The target is a DUF3572 domain-containing protein from Alphaproteobacteria, possibly a single domain of it, with the sequence: MKAEEAETIAIRALAFIASDPEALNGFLRMTGIAPETLAPRAGDPEILGGVLDFLLGNESRLLAFSESEGLDPRLPAAARRALPGADIGDEWSGA

The site is a mostly helical surface with an adjoining loop. The binder is a 113-residue nanobody (VHH) that starts as: EVQLVESGGGVVQPGGSLRLSCVASRISRRNPLYAWYRQTPGNQRDWLATIILDGVTFYADSVKGRFTVSRDNAKNTVYLQMNSLRPEDTALYYCRDLTRDYWGQGTLVTVSS

The predicted pose of the binder on its target:
């Protein structure tokens, strides 16, 4: 998957999450990102990668997103792998 | 490559309104993220508003309720509607493509009696 395709999927995922207050709050709690920090940096690859991580961590939400976008449910995971931080060890896992 | 051109700035009285426009010149841009910023001399650029796709929007507290960001995808144009303007809104206003980190040249808004 090309980086531009991955970005597009991640941006649509961000819009999906941001349109649902419960999902948005869950994302902000998971990442520790303040709302005023998220909005000006929403195009940053690490933010978009985190959006996909949040989505991939909840199968019900992942399927709802994929259905609403008419996407194969496997594409969000492929998009995550095409974005920076796909090794998942950078900030979250430690070692 | 994206080229952004802001327009619509000018002089307006307190309590007045202006609509700023930001035209993106590249049609190949898909699902972009746009934001508006402003800057006064000697200060950092302040974030004002972000629009995701067609209508998911966020605003800084300082402009919430007064400013509205919107988008016309057919024209590749992002708008900032500014109402109830105050002297402290006097600044150079920029649009920014958050996906590629491109900025426009800015458009000057002066709010004075």
């Amino acid at each position: 998957m090309k980086a531009e395709e991955a970005e597009t999927i991640a941006i649509r995922a961000l819009a999906f999450i941001a349109s649902d207050p419960e999902a948005l709050n869950g994302f902000l709690r998971m990442t520790g990102i303040a709302p005023e920090t998220l909005a000006p940096r929403a195009g940053d690859p690490e933010i978009l990668g985190g959006v996909l991580d949040f989505l991939l961590g909840n199968e019900s939400r992942l399927l709802a997103f994929s259905e609403s976008e008419g996407l194969d449910p496997r594409l969000p995971a492929a998009a995550r792998r095409a974005l920076p931080g796909a090794d998942i060890g950078d900030e979250w896992s430690g070692a | 490559e994206v080229q952004l051109v802001e327009s619509g700035g000018g002089v307006v009285q307190p309590g007045g309104s202006l609509r700023l426009s930001c035209v993106a010149s590249r049609i190949s841009r898909r699902n972009p993220l746009y934001a508006w910023y402003r800057q006064t001399p000697g200060n950092q650029r302040d974030w004002l508003a972000t629009i995701i796709l067609d209508g998911v929007t966020f605003y800084a507290d300082s402009v919430k309720g007064r400013f509205t960001v919107s988008r016309d995808n057919a024209k590749n144009t992002v708008y900032l509607q500014m109402n109830s303007l105050r002297p402290e809104d006097t600044a150079l206003y920029y649009c920014r493509d958050l996906t590629r980190d491109y900025w426009g040249q800015g458009t000057l808004v002066t709010v004075s009696s």

All structures and binding effects described here come from computation, and none from experiment. Residues are numbered sequentially along each chain, not by an antibody scheme.

One side of the target's site presents Glu4, Glu7, Thr8, Ile11, Arg12, Leu14, Ala15 and Ala18. Target Leu24 and the stretch from Ala39 to Gly43 complete it. Each step makes substitutions in the incumbent, the best binder so far, which is initially the starting design.

Step 1 changes Leu33 to Asp in CDR1, which sharply lowers predicted affinity. Leu33 rests against target Ile11 and Ala42, whereas the variant cannot be placed reliably on the target. A carboxylate probably pays heavily for shedding water beside these nonpolar residues. Leu33 stays.

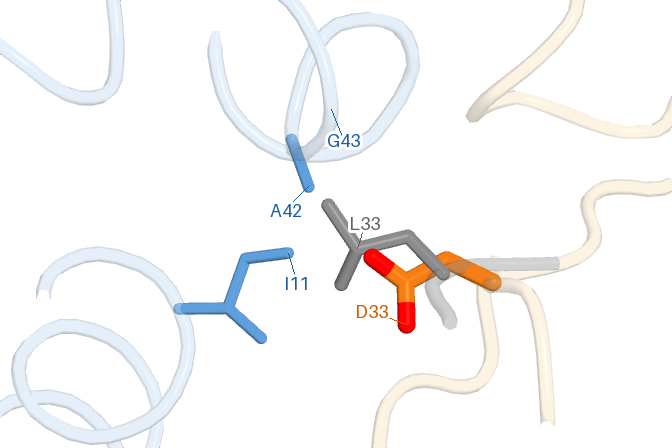
Leu33 to Asp, with the old side chain in gray, the new one in orange, and target Ile11, Ala42 and Gly43 in blue. Throughout, dashed lines are the polar contacts of just the one model drawn; the description keeps to bonds found in a majority of the models.

After Leu98 to Phe and Arg100 to Asn in step 2, the binder is predicted to bind more loosely. In the incumbent's CDR3, Leu98 lies against target Pro40, and Arg100 forms salt bridges with target Glu4 and Glu7. The variant has no dependable binding geometry and is dropped. Added bulk, lost charge or both could be responsible.

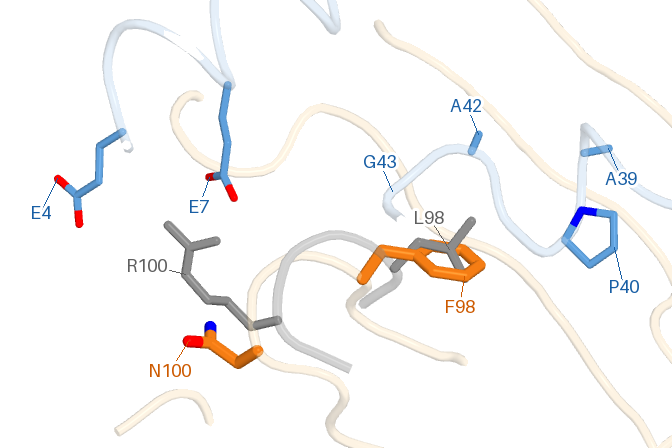
Leu98 to Phe and Arg100 to Asn, overlaid on the earlier pose, with target Glu4, Glu7 and Pro40.

In the modelled complex, the Leu33 to Trp variant of step 3 binds far less favorably than the incumbent. Its placement is uncertain, but the large indole plausibly overfills the space that leucine occupies beside target Ile11 and Ala42. Hydrophobicity alone seems insufficient, and leucine is kept.

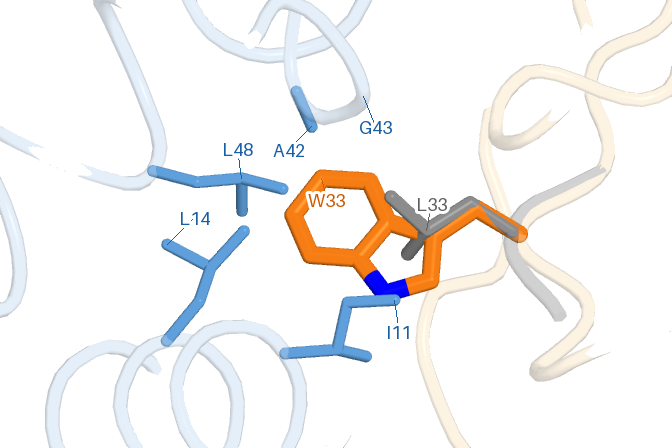
Leu33 to Trp, overlaid on the earlier pose, with target Ile11, Leu14 and Ala42.

Step 4 pairs Thr50 to Asn with Ile52 to Phe in CDR2, and computed affinity falls steeply. Thr50 touches target Ala39 and hydrogen-bonds to its backbone, while Ile52 meets target Leu14 and Ala15. The variant yields no trustworthy pose and is discarded. Either larger side chain could crowd this closely fitted surface.

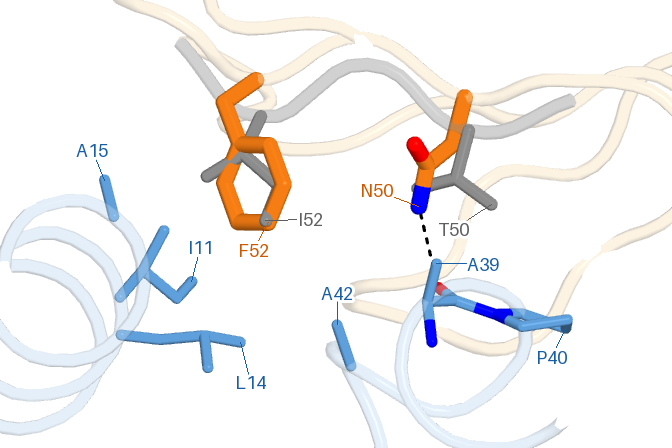
Thr50 to Asn and Ile52 to Phe, with target Leu14, Ala15 and Ala39.

After Thr50 to Glu in step 5, much looser binding is expected. No reliable structure shows what replaces threonine's hydrogen bond to target Ala39. Glutamate is longer and, when charged, cannot donate a hydrogen bond, so it probably suits this patch of backbone poorly. Thr50 remains.

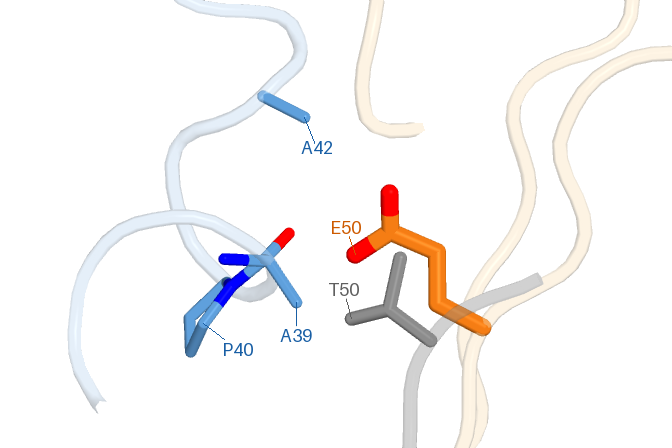
Thr50 to Glu, with target Ala39, Pro40 and Ala42.

Modelled alone in step 6, Leu98 to Phe binds less favorably than the incumbent. Leucine's contact with target Pro40 gives way to an uncertain pose, perhaps because the rigid ring fits badly there. The substitution is rejected, and it could account for the loss in step 2 without any contribution from Asn100.

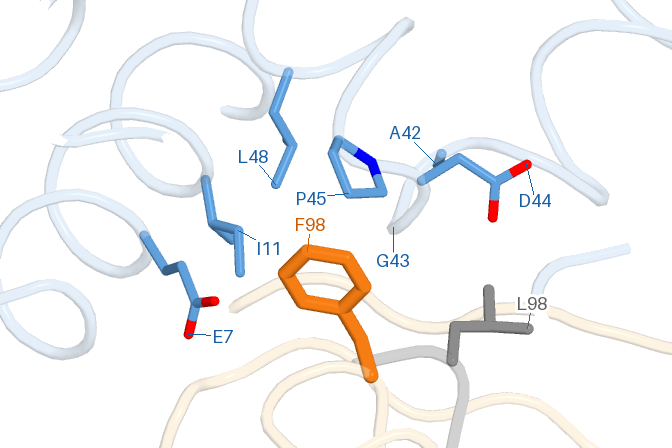
Leu98 to Phe, with target Glu7, Ile11, Ala42 and Gly43.

Step 7 combines Asn31 to Asp with Leu33 to Phe, greatly reducing predicted affinity. Asn31 contacts target Thr8 and hydrogen-bonds to target Arg12, which an aspartate might in principle attract. However, the variant finds no convincing pose and is set aside. Crowding of target Ile11 and Ala42 by Phe33 would echo step 3, although neither substitution is isolated.

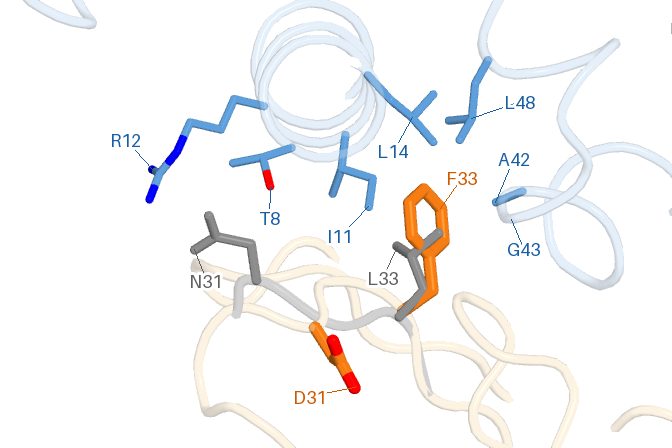
Asn31 to Asp and Leu33 to Phe, overlaid on the earlier pose, with target Thr8, Ile11, Arg12 and Ala42.

With Asn31 to Asp and Ile52 to Tyr in step 8, the binder is expected to hold the target far more weakly. It is unclear what becomes of the contacts of Asn31 with target Thr8 and Arg12, or of Ile52 with target Leu14 and Ala15. Tyrosine may be too bulky, but the aspartate could also contribute. The starting design remains the incumbent.

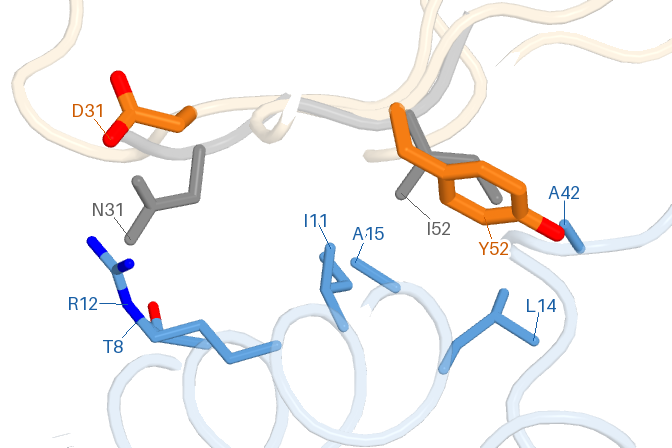
Asn31 to Asp and Ile52 to Tyr, overlaid on the earlier pose, with target Thr8, Arg12, Leu14 and Ala15.

In step 9, the variant with Pro32 to Leu and Leu33 to Ile is predicted to bind more favorably than the incumbent. Ile33 keeps the contacts with target Ile11 and Ala42, and neither residue at position 32 touches the target consistently here, so the contacts do not explain the gain. A change in CDR1 shape is one possibility. Both substitutions are carried forward.

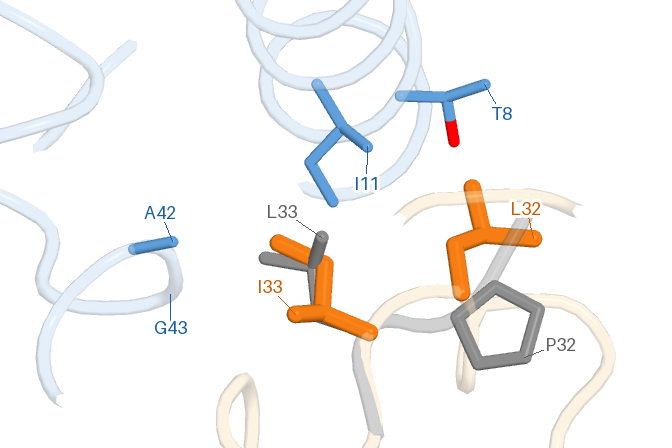
Pro32 to Leu and Leu33 to Ile, with target Thr8, Ile11 and Ala42.

Step 10 changes Phe58 to Tyr in CDR2, which lowers predicted affinity. Phe58 sits against target Ala39, while the variant's position is unresolved. The added hydroxyl may lack a partner on this nonpolar patch. Phenylalanine is retained.

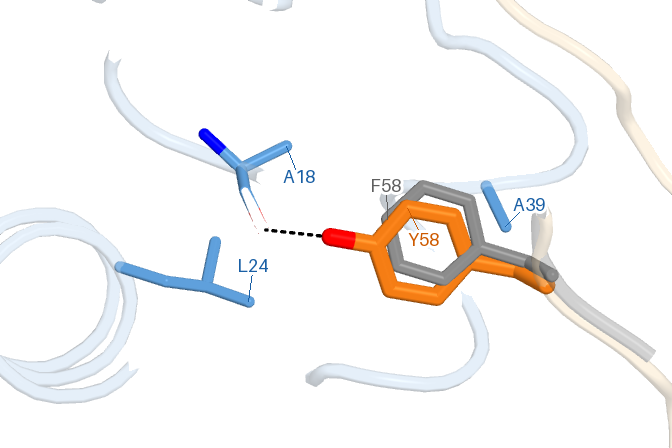
Phe58 to Tyr, with target Ala18, Leu24 and Ala39.

After Leu98 to Gln in step 11, the binder is predicted to bind more tightly. Gln98 preserves the contact with target Pro40 and adds hydrogen bonds to the backbone of target Ala39 and Ala42. Its flexible chain and terminal amide apparently satisfy backbone groups that leucine and phenylalanine cannot. Although Ile52 loses touch with target Ala15, this variant becomes the incumbent.

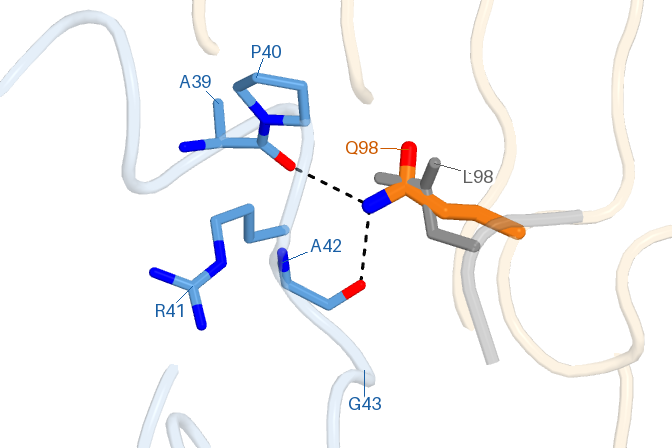
Leu98 to Gln, with target Ala39, Pro40 and Ala42.

In the computed complex for step 12, the variant with Ile33 to Val and Arg100 to Asn binds less favorably. The shorter Val33 still reaches target Ile11 but no longer Ala42. Asn100 gives up the salt bridges to target Glu4 and Glu7 and forms no lasting replacement. Either loss could matter, and neither substitution is kept.

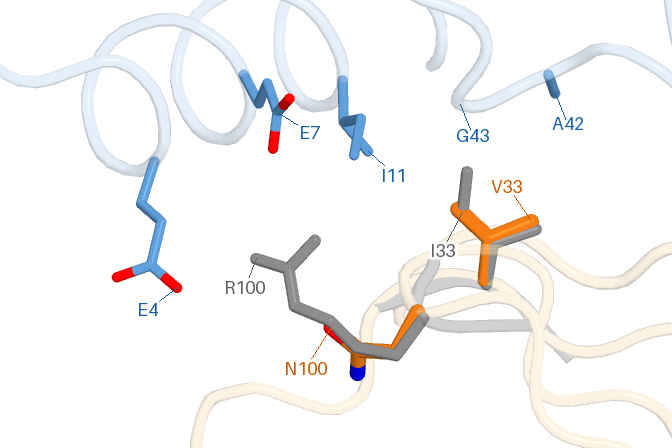
Ile33 to Val and Arg100 to Asn, with target Glu4, Glu7, Ile11 and Ala42.

Step 13, Thr50 to Gln, causes a large drop in predicted affinity. In the incumbent, Thr50 only grazes target Ala39 and Pro40. Gln50 contacts target Ala39 and hydrogen-bonds to its backbone, but Gln98 loses its bond to target Ala42. The longer side chain seems to gain its contacts at a neighbor's expense, and it is rejected.

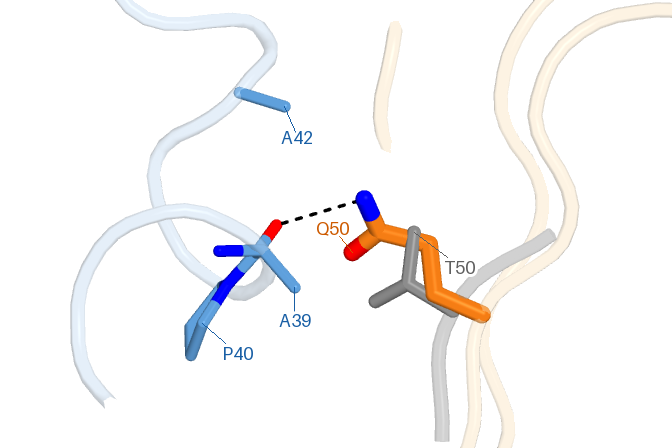
Thr50 to Gln, with target Ala39, Pro40 and Ala42.

After Arg100 to His in step 14, the binder is expected to bind about as before. A hydrogen bond to target Glu7 replaces the salt bridges to target Glu4 and Glu7, suggesting that a polar contact can serve here without a full positive charge. With no clear gain, Arg100 stays.

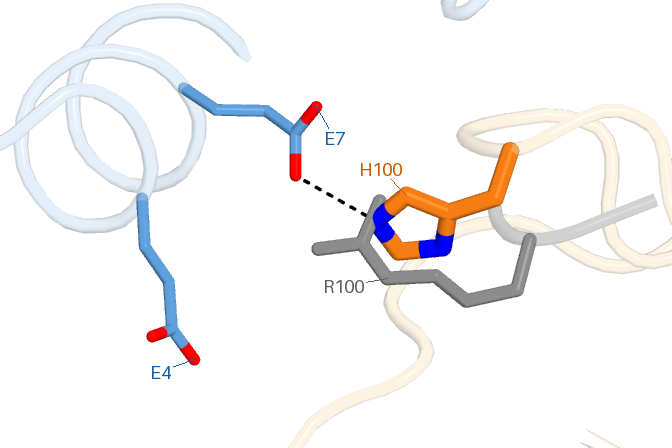
Arg100 to His, with target Glu4 and Glu7.

As modelled in step 15, the Thr50 to Asp variant binds far less favorably than the incumbent. Asp50 meets target Ala39 more closely than threonine does, but Gln98 loses both its contact with target Pro40 and its bond to target Ala42. Since neutral glutamine also disturbs Gln98, charge is probably not the whole cause. The compact threonine is kept.

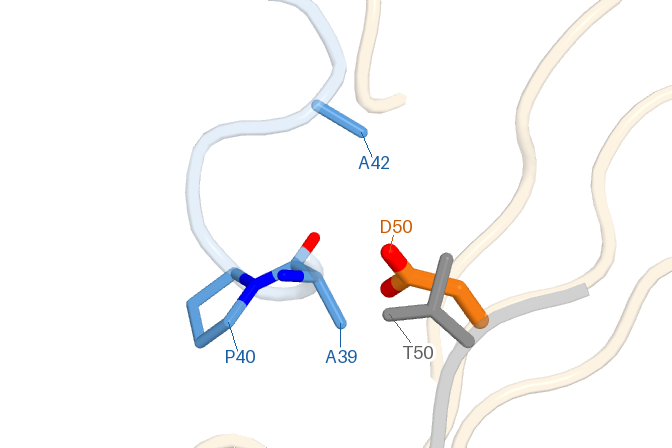
Thr50 to Asp, with target Ala39, Pro40 and Ala42.

Step 16 introduces Ile52 to Tyr alone, and predicted affinity falls sharply. Ile52 nestles against target Leu14, whereas the variant adopts no well-defined pose and is dropped. Together with steps 4 and 8, this suggests too little room for an aromatic ring.

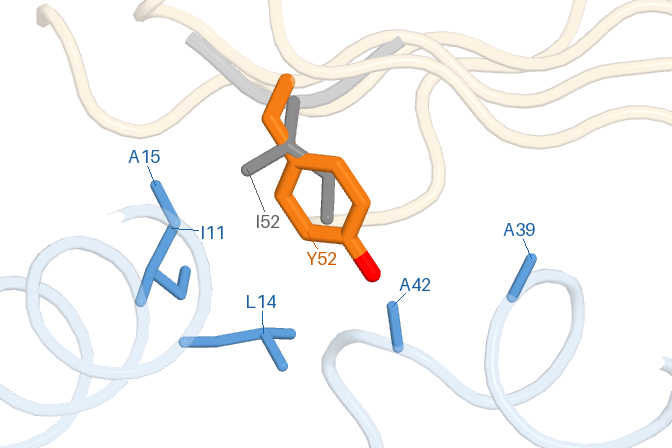
Ile52 to Tyr, overlaid on the earlier pose, with target Ile11, Leu14 and Ala15.

After Leu32 to Val in step 17, looser binding is predicted. In the current incumbent, Leu32 lies against target Thr8 and Ile11, which valine appears too short to reach steadily. Binder Asp61 also comes near target Glu36, possibly adding repulsion between like charges. Leu32 remains.

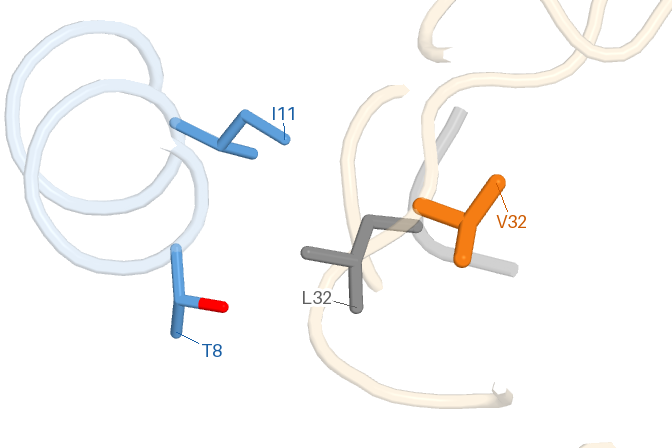
Leu32 to Val, with target Thr8 and Ile11.

In step 18, the Thr99 to Val variant is computed to bind more favorably than the incumbent. Both side chains merely brush target Glu7 and Ile11, so the contacts leave the gain unexplained. Exchanging a hydroxyl for a methyl may make partial burial of this CDR3 position easier. Val99 is carried forward.

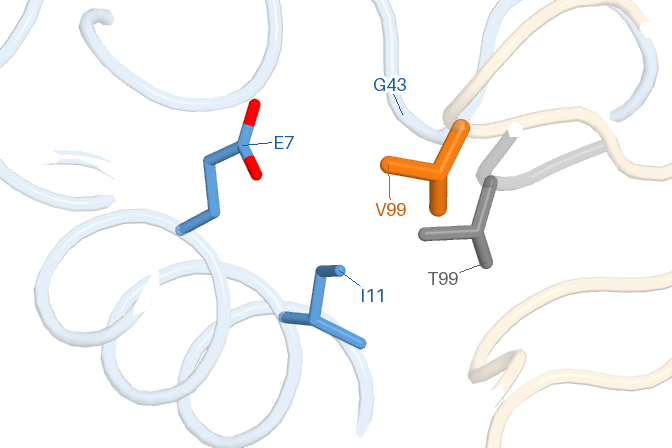
Thr99 to Val, with target Glu7, Ile11 and Gly43.

Step 19 combines Phe58 to Leu with Val99 to Leu, which lowers computed affinity. Leu99 engages target Glu7, Ile11 and Gly43 more fully than valine. Leu58, however, keeps target Ala39 while losing the contact Phe58 makes with target Ala18, and binder Leu53 parts from target Ala15. The CDR2 losses may outweigh the new packing, though the effects cannot be separated. Neither substitution is adopted.

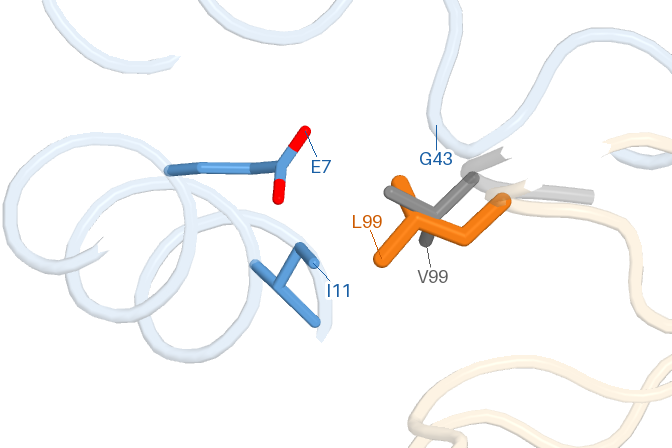
Val99 to Leu, with target Glu7, Ile11 and Gly43.

The best design is that of step 18, carrying Pro32 to Leu, Leu33 to Ile, Leu98 to Gln and Thr99 to Val. It is predicted to bind far better than the starting design, with a confidently modelled interface. Its sequence is: EVQLVESGGGVVQPGGSLRLSCVASRISRRNLIYAWYRQTPGNQRDWLATIILDGVTFYADSVKGRFTVSRDNAKNTVYLQMNSLRPEDTALYYCRDQVRDYWGQGTLVTVSS

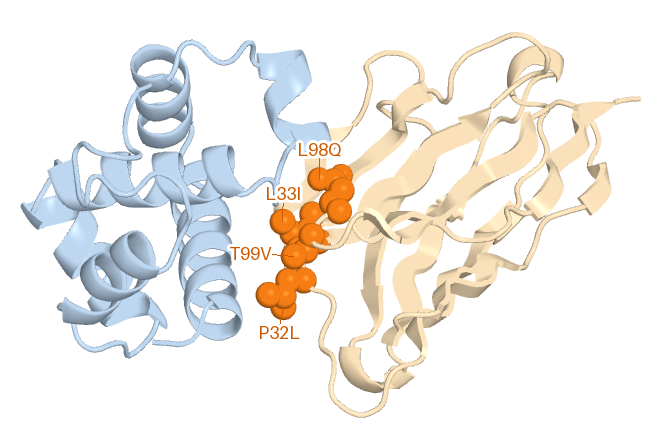
The whole final complex, with the target in pale blue, the binder in pale orange, and side chains that differ from the start as orange spheres.

Against this target, the predictions favor a closely fitted nonpolar center. In CDR1, that means aliphatic side chains with enough reach: Leu32 on target Thr8 and Ile11, and Ile33 between target Ile11 and Ala42. In CDR2, they favor Ile52 on target Leu14, an unhydroxylated Phe58 ring across target Ala18 and Ala39, and a small Thr50 that leaves Gln98 undisturbed. Binder Trp47, Leu53 and Val56 add packing, and Arg96 hydrogen-bonds to the backbone of target Pro40, but these positions are untested.

In CDR3, the predictions favor an amide at position 98 that bonds to the backbone of target Ala39 and Ala42, a small nonpolar residue at 99, and arginine or histidine at 100 facing target Glu7. They disfavor aromatic rings at binder positions 33, 52 and 98, acidic residues at 33 and 50, larger polar residues at 50, and shortening Leu32 to valine. An added contact brings no assured gain in predicted binding, particularly when existing contacts are lost with it.